The target is a DUF3052 domain-containing protein from Spirochaetota. The site of interest consists mostly of loops, together with the end of a helix and one strand residue. The binder is a 115-residue nanobody, whose three variable loops are called CDR1, CDR2 and CDR3.

Target sequence: MAREKDDSMDALLKKMNYKLGPIVVLGAPKEFGPILDGWKAEVEVLQKLPAAGNEKKAVFILVFTASKAEVMSKIPSLAAGIGPSTVFWVAFPKKTSPKYSSDINRDVLWKLMEPLGFSPNRNVAIDEDWSALRFAVKGRV

Starting nanobody: QLQLVESGGGLVQAGGSMRLSCAASRNVRDLYTGWHRQAPGKQRELVAKIYRERISYADSVKGRFTISRDNTKNTVYLQMNSLKVEDTAVYYCAAYPSGSIELYWGQGTQVTVSS

A model of the two together, with the target as the first chain:
Amino acid sequence: MAREKDDSMDALLKKMNYKLGPIVVLGAPKEFGPILDGWKAEVEVLQKLPAAGNEKKAVFILVFTASKAEVMSKIPSLAAGIGPSTVFWVAFPKKTSPKYSSDINRDVLWKLMEPLGFSPNRNVAIDEDWSALRFAVKGRV
Amino acid sequence: QLQLVESGGGLVQAGGSMRLSCAASRNVRDLYTGWHRQAPGKQRELVAKIYRERISYADSVKGRFTISRDNTKNTVYLQMNSLKVEDTAVYYCAAYPSGSIELYWGQGTQVTVSS
């Protein structure tokens, strides 16, 4: 039975500039599960990219990376699905995280992403363990 | 691919009613569908959305607007009652089938509410 939800969009999705459409979330940590469940109640959440149709561009992608190795293994393979209008977030562990130790931070991530064709434009905190940097295709204002 | 065609817009007096239609090019019950609007100088905002039996509305239109679907015609409707001048905008239909990573938009239909 449908009920009376106060259907304001999730606060994290608002911070991440979500408007409408399906959400692709890749590599989310286990403890992000409750947030994903909340999102799935309102929008379609895909946890993998379709393999075919590389000319198709995603509306919204959030990918979690915990190391340089993960950035270099994950980002090149999904770059073809990212266009000028894609809302594209890469999450990385905070320095202050009690759970995660990592060889990337905001500046390292920026440096890795630039040669892959992406420039950062915004940073948000996800929780106490994760931040995310928003990237745009280079040459885009 | 999915094509969306809006119709039903026009001029209406405040307090009046109008029904918008969004015809989809595919016979798909599993579309996530929403109506958005954009007033001059403002950002496009969600008005209403429907997926299967799940429906939601923006606070500004609750109780006045109703979204519905006719699966036999592959059409989604927005019934707008008790219209106000501030409802004046271009109304857009947007949709995506389940499993899609893309969002599809119609061309928009103008709704003008005169006092």

Residues are numbered sequentially along each chain, not by an antibody scheme. Every structure here, and every gain, loss or neutral effect, is computed rather than measured. Each mutant is built on the best design so far, called the parent, and compared with it. The first parent has no reliably modelled position on the target.

The first mutant changes Tyr96 to Arg and Glu102 to Gln, both in CDR3, where no contacts can yet be assigned. The pair is a predicted loss for binding. The mutant cannot be placed reliably either, so nothing shows which change is responsible, and both are dropped.

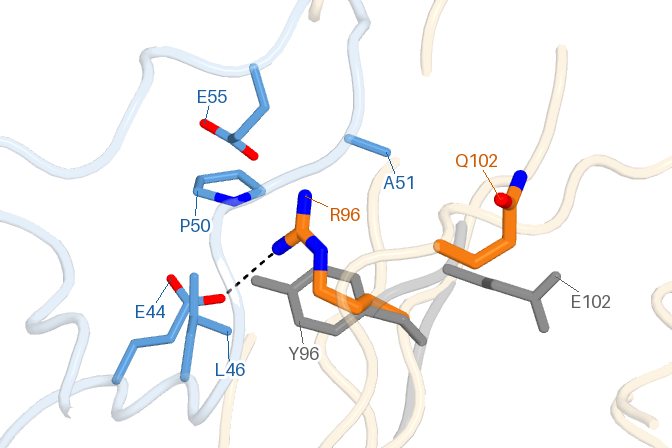
Tyr96 to Arg and Glu102 to Gln, with the old binder laid onto the new pose, old side chains gray, new ones orange, and target residues including Glu44, Leu46 and Glu55 blue. These views use one predicted model apiece and draw its polar contacts as dashes; a bond that most other predictions lack is treated as absent in the text.

Next, Ile101 in CDR3, whose partners are likewise unknown, changes to Leu. With this change, the modelled complex seems more loosely bound. Its geometry remains uncertain, but since the two side chains differ only in where they branch, shape may matter here. The parent stays.

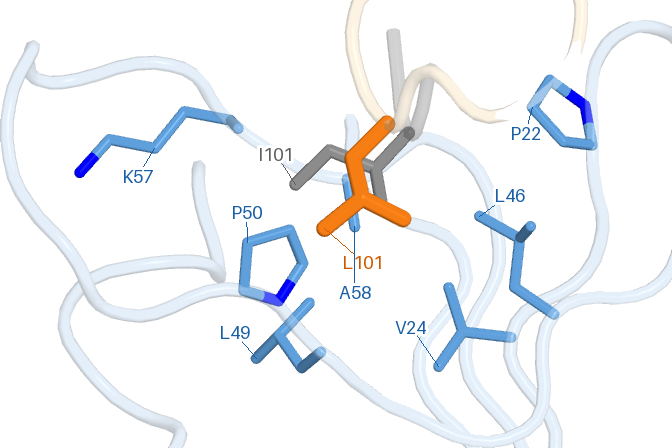
Ile101 to Leu, near target Val24, Leu49, Pro50 and Ala58.

Ser98 to Lys replaces a small polar CDR3 residue, again without assignable contacts. Seemingly, this mutant's predicted affinity is higher than the parent's. The nanobody now takes a definite position, with Lys98 just brushing target Glu44. Attraction between opposite charges is a plausible reason, although no salt bridge appears. This mutant becomes the parent.

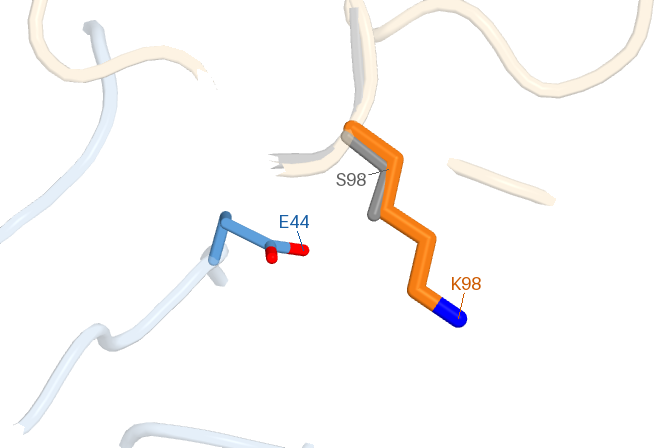
Ser98 to Lys, beside target Glu44.

Ile101 now changes to Tyr. In the parent, the isoleucine rests against target Val24, Leu49, Pro50 and Ala58, and its backbone hydrogen-bonds to that of target Val59. What the change produces is much weaker predicted binding. No dependable arrangement remains, perhaps because this hydrophobic patch fits isoleucine closely and cannot take a large ring with a polar tip. A close fit would also explain the leucine result. Ile101 stays.

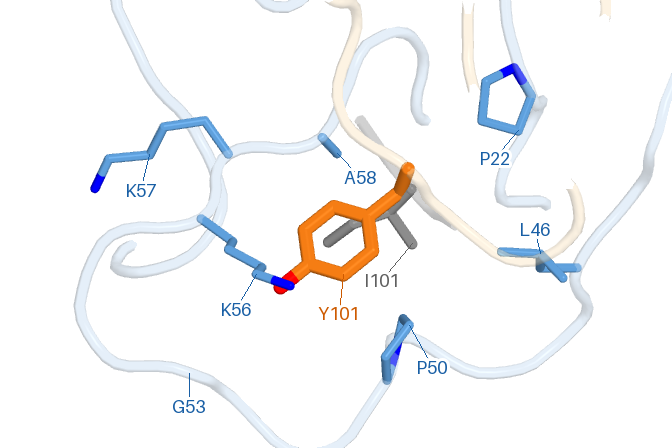
Ile101 to Tyr, near target Pro50, Lys56, Lys57 and Ala58.

The next mutant combines Tyr51 to Phe in CDR2 with Gly99 to Arg in CDR3. Tyr51 lies against target Glu42 and Val43, while the Gly99 backbone hydrogen-bonds to target Glu44. Together the changes are a computed gain for binding.

Phe51 now spans target Ala41, Glu42, Val43 and Glu44, and Arg99 keeps the backbone bond. The binder's Tyr32 also comes to lean on target Glu44 and hydrogen-bond to it. Removing the hydroxyl may let the ring at 51 settle better, and arginine adds positive charge near an acidic residue, but neither change can be credited alone. Both are carried forward.

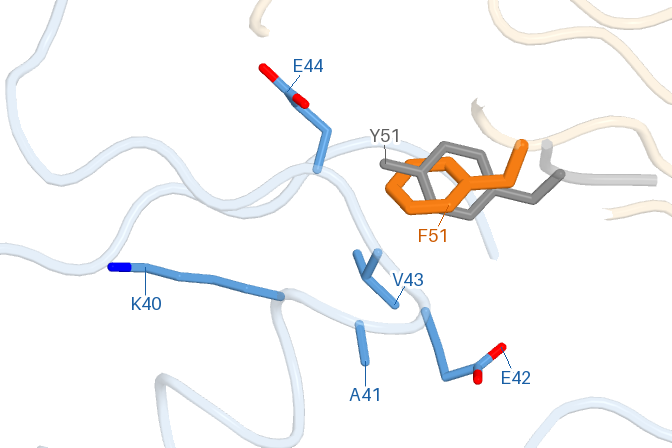
Tyr51 to Phe, along target Lys40 through Glu44.

In the binder's CDR2, Ala58, which has no lasting contact with the target, changes to Trp. With this change, the predicted complex seems about as tightly bound. The tryptophan only grazes target Lys5 and Asp6, probably too lightly for its large surface to contribute. The parent keeps alanine.

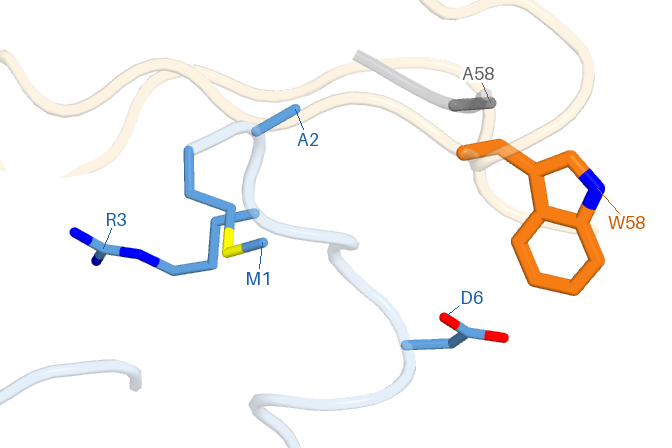
Binder Ala58 to Trp, near target Met1, Ala2, Arg3 and Asp6.

Lys98 to Gln removes the charge from the CDR3 residue that lightly meets target Glu44. This mutant's computed affinity is far lower than the parent's, and its placement becomes uncertain. Neutral serine and neutral glutamine both fare worse than lysine, which suggests that charge matters here even with little direct contact. Lys98 is retained.

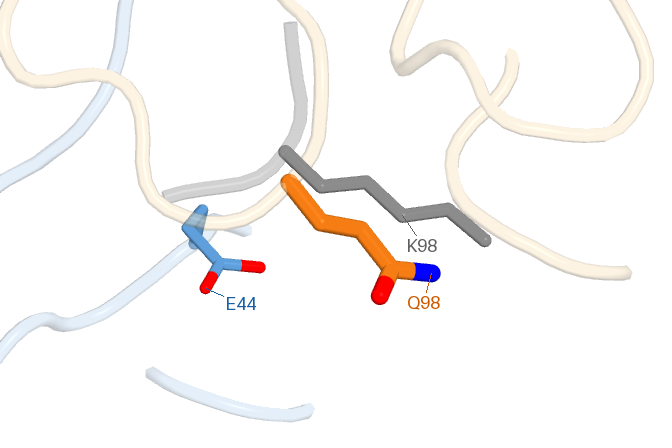
Lys98 to Gln, beside target Glu44.

Its neighbour Arg99, which bonds to target Glu44 through its backbone, changes to Ile. The result is much weaker modelled binding, with no trustworthy pose. Isoleucine has the same backbone groups, so the side chain is the likely cause: it gives up a positive charge and puts hydrophobic bulk near an acidic group. Arg99 stays.

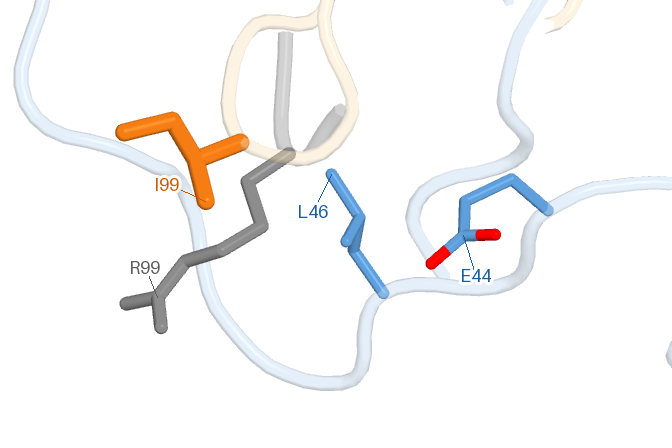
Arg99 to Ile, near target Glu44 and Leu46.

Phe51 to Thr replaces the CDR2 ring that covers target Ala41 through Glu44. The change is a predicted loss for binding. Threonine reaches only target Glu42, and the nanobody shifts: its Lys49 meets target Leu20, its Arg52 forms a salt bridge with target Glu44, and its Arg54 lies against target Glu42. These contacts apparently do not make up for the broad aromatic surface, and the parent is unchanged.

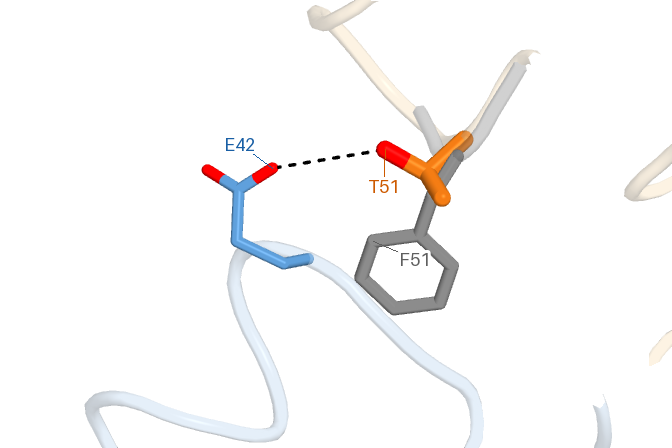
Phe51 to Thr beside target Glu42, with the old binder laid onto the new pose.

Another mutant pairs Tyr32 to Ala in CDR1 with Phe51 to Leu. Tyr32 touches and hydrogen-bonds to target Glu44, at the end of the stretch that Phe51 covers. With both changes, the modelled complex seems far more loosely bound and has no settled geometry. Removing two rings from the same region may cost too much packing, though their shares cannot be separated. Neither change is kept.

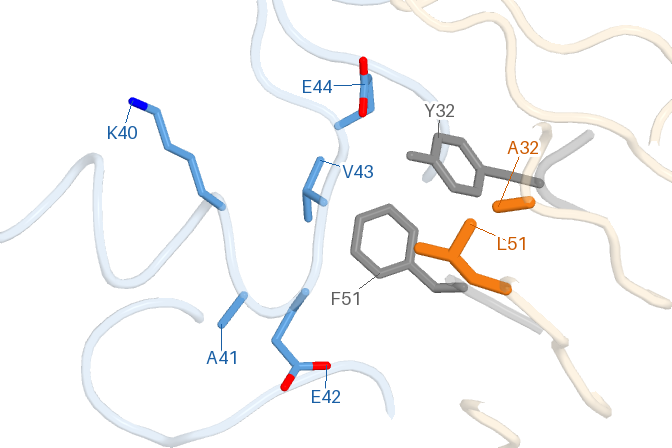
Tyr32 to Ala and Phe51 to Leu near target Lys40 through Glu44, with the mutant laid onto the parent's pose.

Tyr32 then changes alone to Arg, offering its partner, target Glu44, a positive charge. Seemingly, the predicted affinity is much lower than the parent's. The nanobody can no longer be placed with confidence. A flexible arginine may be unable to reproduce the ring's packing, so a nearby opposite charge does not guarantee a benefit. Tyr32 remains.

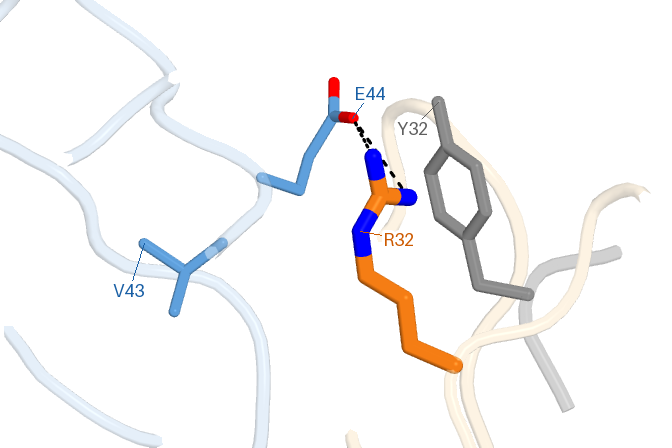
Tyr32 to Arg, near target Val43 and Glu44.

Tyr96 to Ile alters a CDR3 residue that sits against target Gly21, Pro22 and Glu44. What this produces is far weaker computed binding, without a reliable pose. Tyrosine touches two separate stretches of the target, which the shorter isoleucine probably cannot bridge. The first mutant also lost this ring, though alongside another change. Tyr96 is kept.

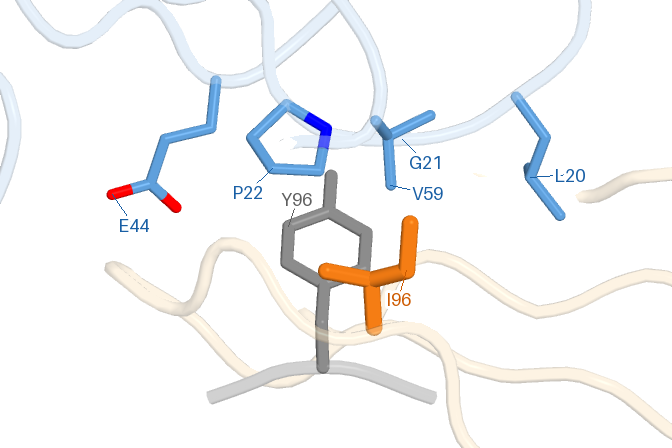
Tyr96 to Ile, near target Leu20, Gly21, Pro22 and Glu44.

In CDR1, Arg29 makes no persistent contact with the target, and it changes to Ile. This is a large predicted gain for binding. Ile29 makes no persistent contact either, but the interface rearranges. The binder's Leu31 now meets target Glu44, its Tyr32 moves onto target Leu20, and its Lys49 forms a salt bridge with target Glu42. Meanwhile Tyr32 and Phe51 lose their contacts with target Glu44, including the tyrosine's hydrogen bond.

The effect appears to be indirect, perhaps through the shape of CDR1, although the contacts do not establish a cause. This mutant becomes the parent.

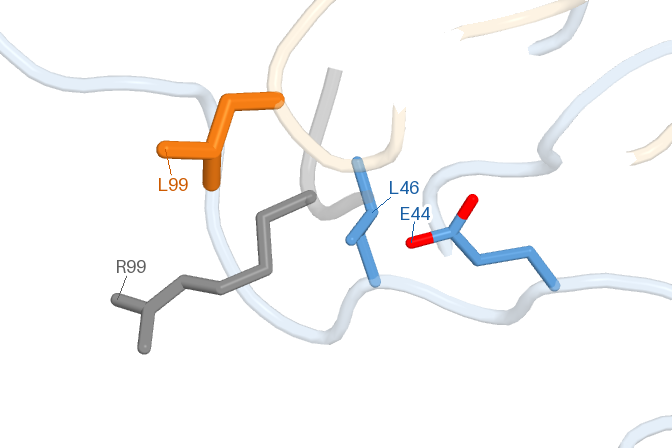
Arg99 to Leu, near target Glu44 and Leu46.



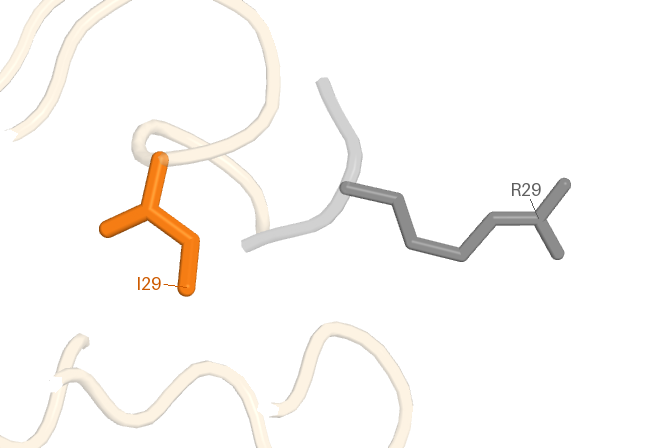
Arg29 to Ile, with the old binder laid onto the new pose and no target residue close enough to draw.

Arg54 to Ser in CDR2 comes together with Ile101 to Leu. Arg54 hydrogen-bonds to the backbone of target Ala41 and forms a salt bridge with target Glu42. Ile101 now nestles among target Val24, Pro50, Lys56, Lys57 and Ala58, still bonded to the Val59 backbone. This mutant's expected affinity is lower than the parent's.

Ser54 has no steady partner, Leu101 retains only target Pro50 and Ala58, and the binder's Tyr96 loses a hydrogen bond to the backbone of target Glu44. Either change could contribute, and leucine alone was unfavorable earlier. Both are dropped.

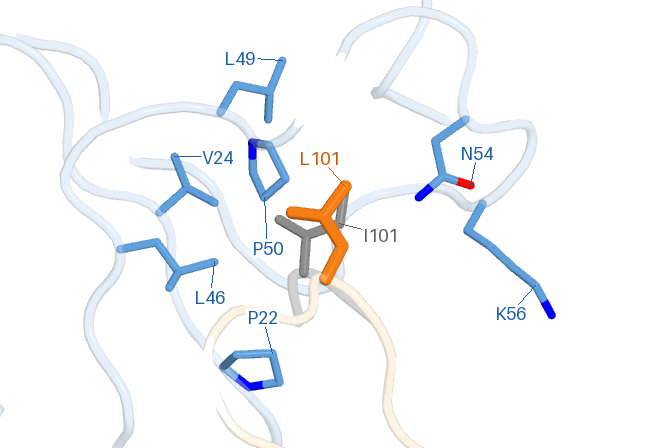
Ile101 to Leu, near target Val24, Leu49, Pro50 and Lys56.

Ser100 to Asn enlarges a CDR3 residue that skims target Pro22 and Leu46. The change produces weaker predicted binding. Asparagine adds only a glancing contact with target Lys56, while the binder's Tyr96 again loses its bond to the target Glu44 backbone. The larger side chain may nudge the loop out of position. Ser100 stays.

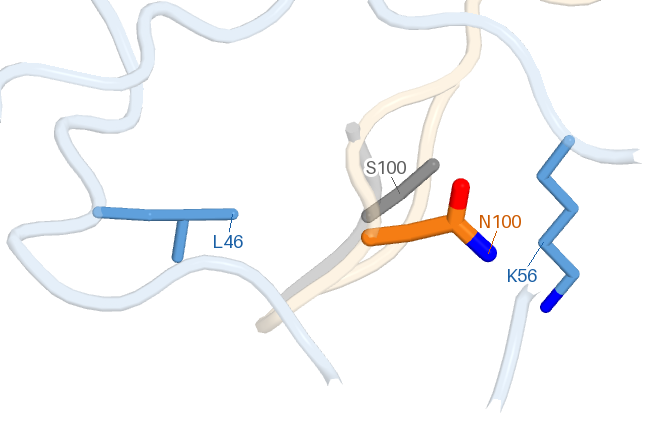
Ser100 to Asn, near target Leu46 and Lys56.

The best design overall carries Arg29 to Ile, Tyr51 to Phe, Ser98 to Lys and Gly99 to Arg. It is predicted to bind far better than the start, with a confidently modelled interface.

Final nanobody: QLQLVESGGGLVQAGGSMRLSCAASRNVIDLYTGWHRQAPGKQRELVAKIFRERISYADSVKGRFTISRDNTKNTVYLQMNSLKVEDTAVYYCAAYPKRSIELYWGQGTQVTVSS

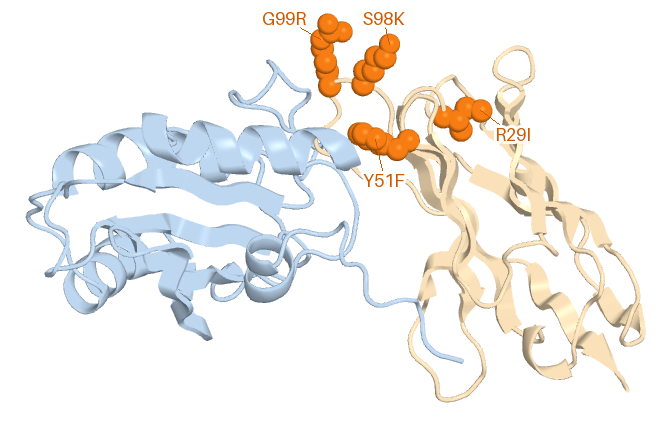
The whole final complex, with the target pale blue, the binder pale orange and the side chains that differ from the start as orange spheres.

The predictions favor a binder that combines closely fitted packing with positive charge around target Glu42 and Glu44. In CDR3, they favor isoleucine at 101 against target Val24, Pro50 and Ala58, and tyrosine at 96 across target Gly21, Pro22 and Glu44. Aromatic rings also suit binder positions 51 and 32. The first covers target Ala41 through Val43, and the second joins the binder's Leu103 and Trp105 around target Leu20.

The binder's Lys49 and Arg54 pair with target Glu42, and its Arg52 with target Glu44. Lysine at 98, arginine at 99, a small serine at 100 and isoleucine at 29 are favored despite little direct side-chain contact. The predictions argue against removing the interface rings, reshaping Ile101, neutralizing Lys98 or putting a branched hydrophobic residue at 99: Arg99 to Leu, tried on the same parent just before the change at 29, is computed to bind far more weakly and loses its defined pose, as isoleucine does.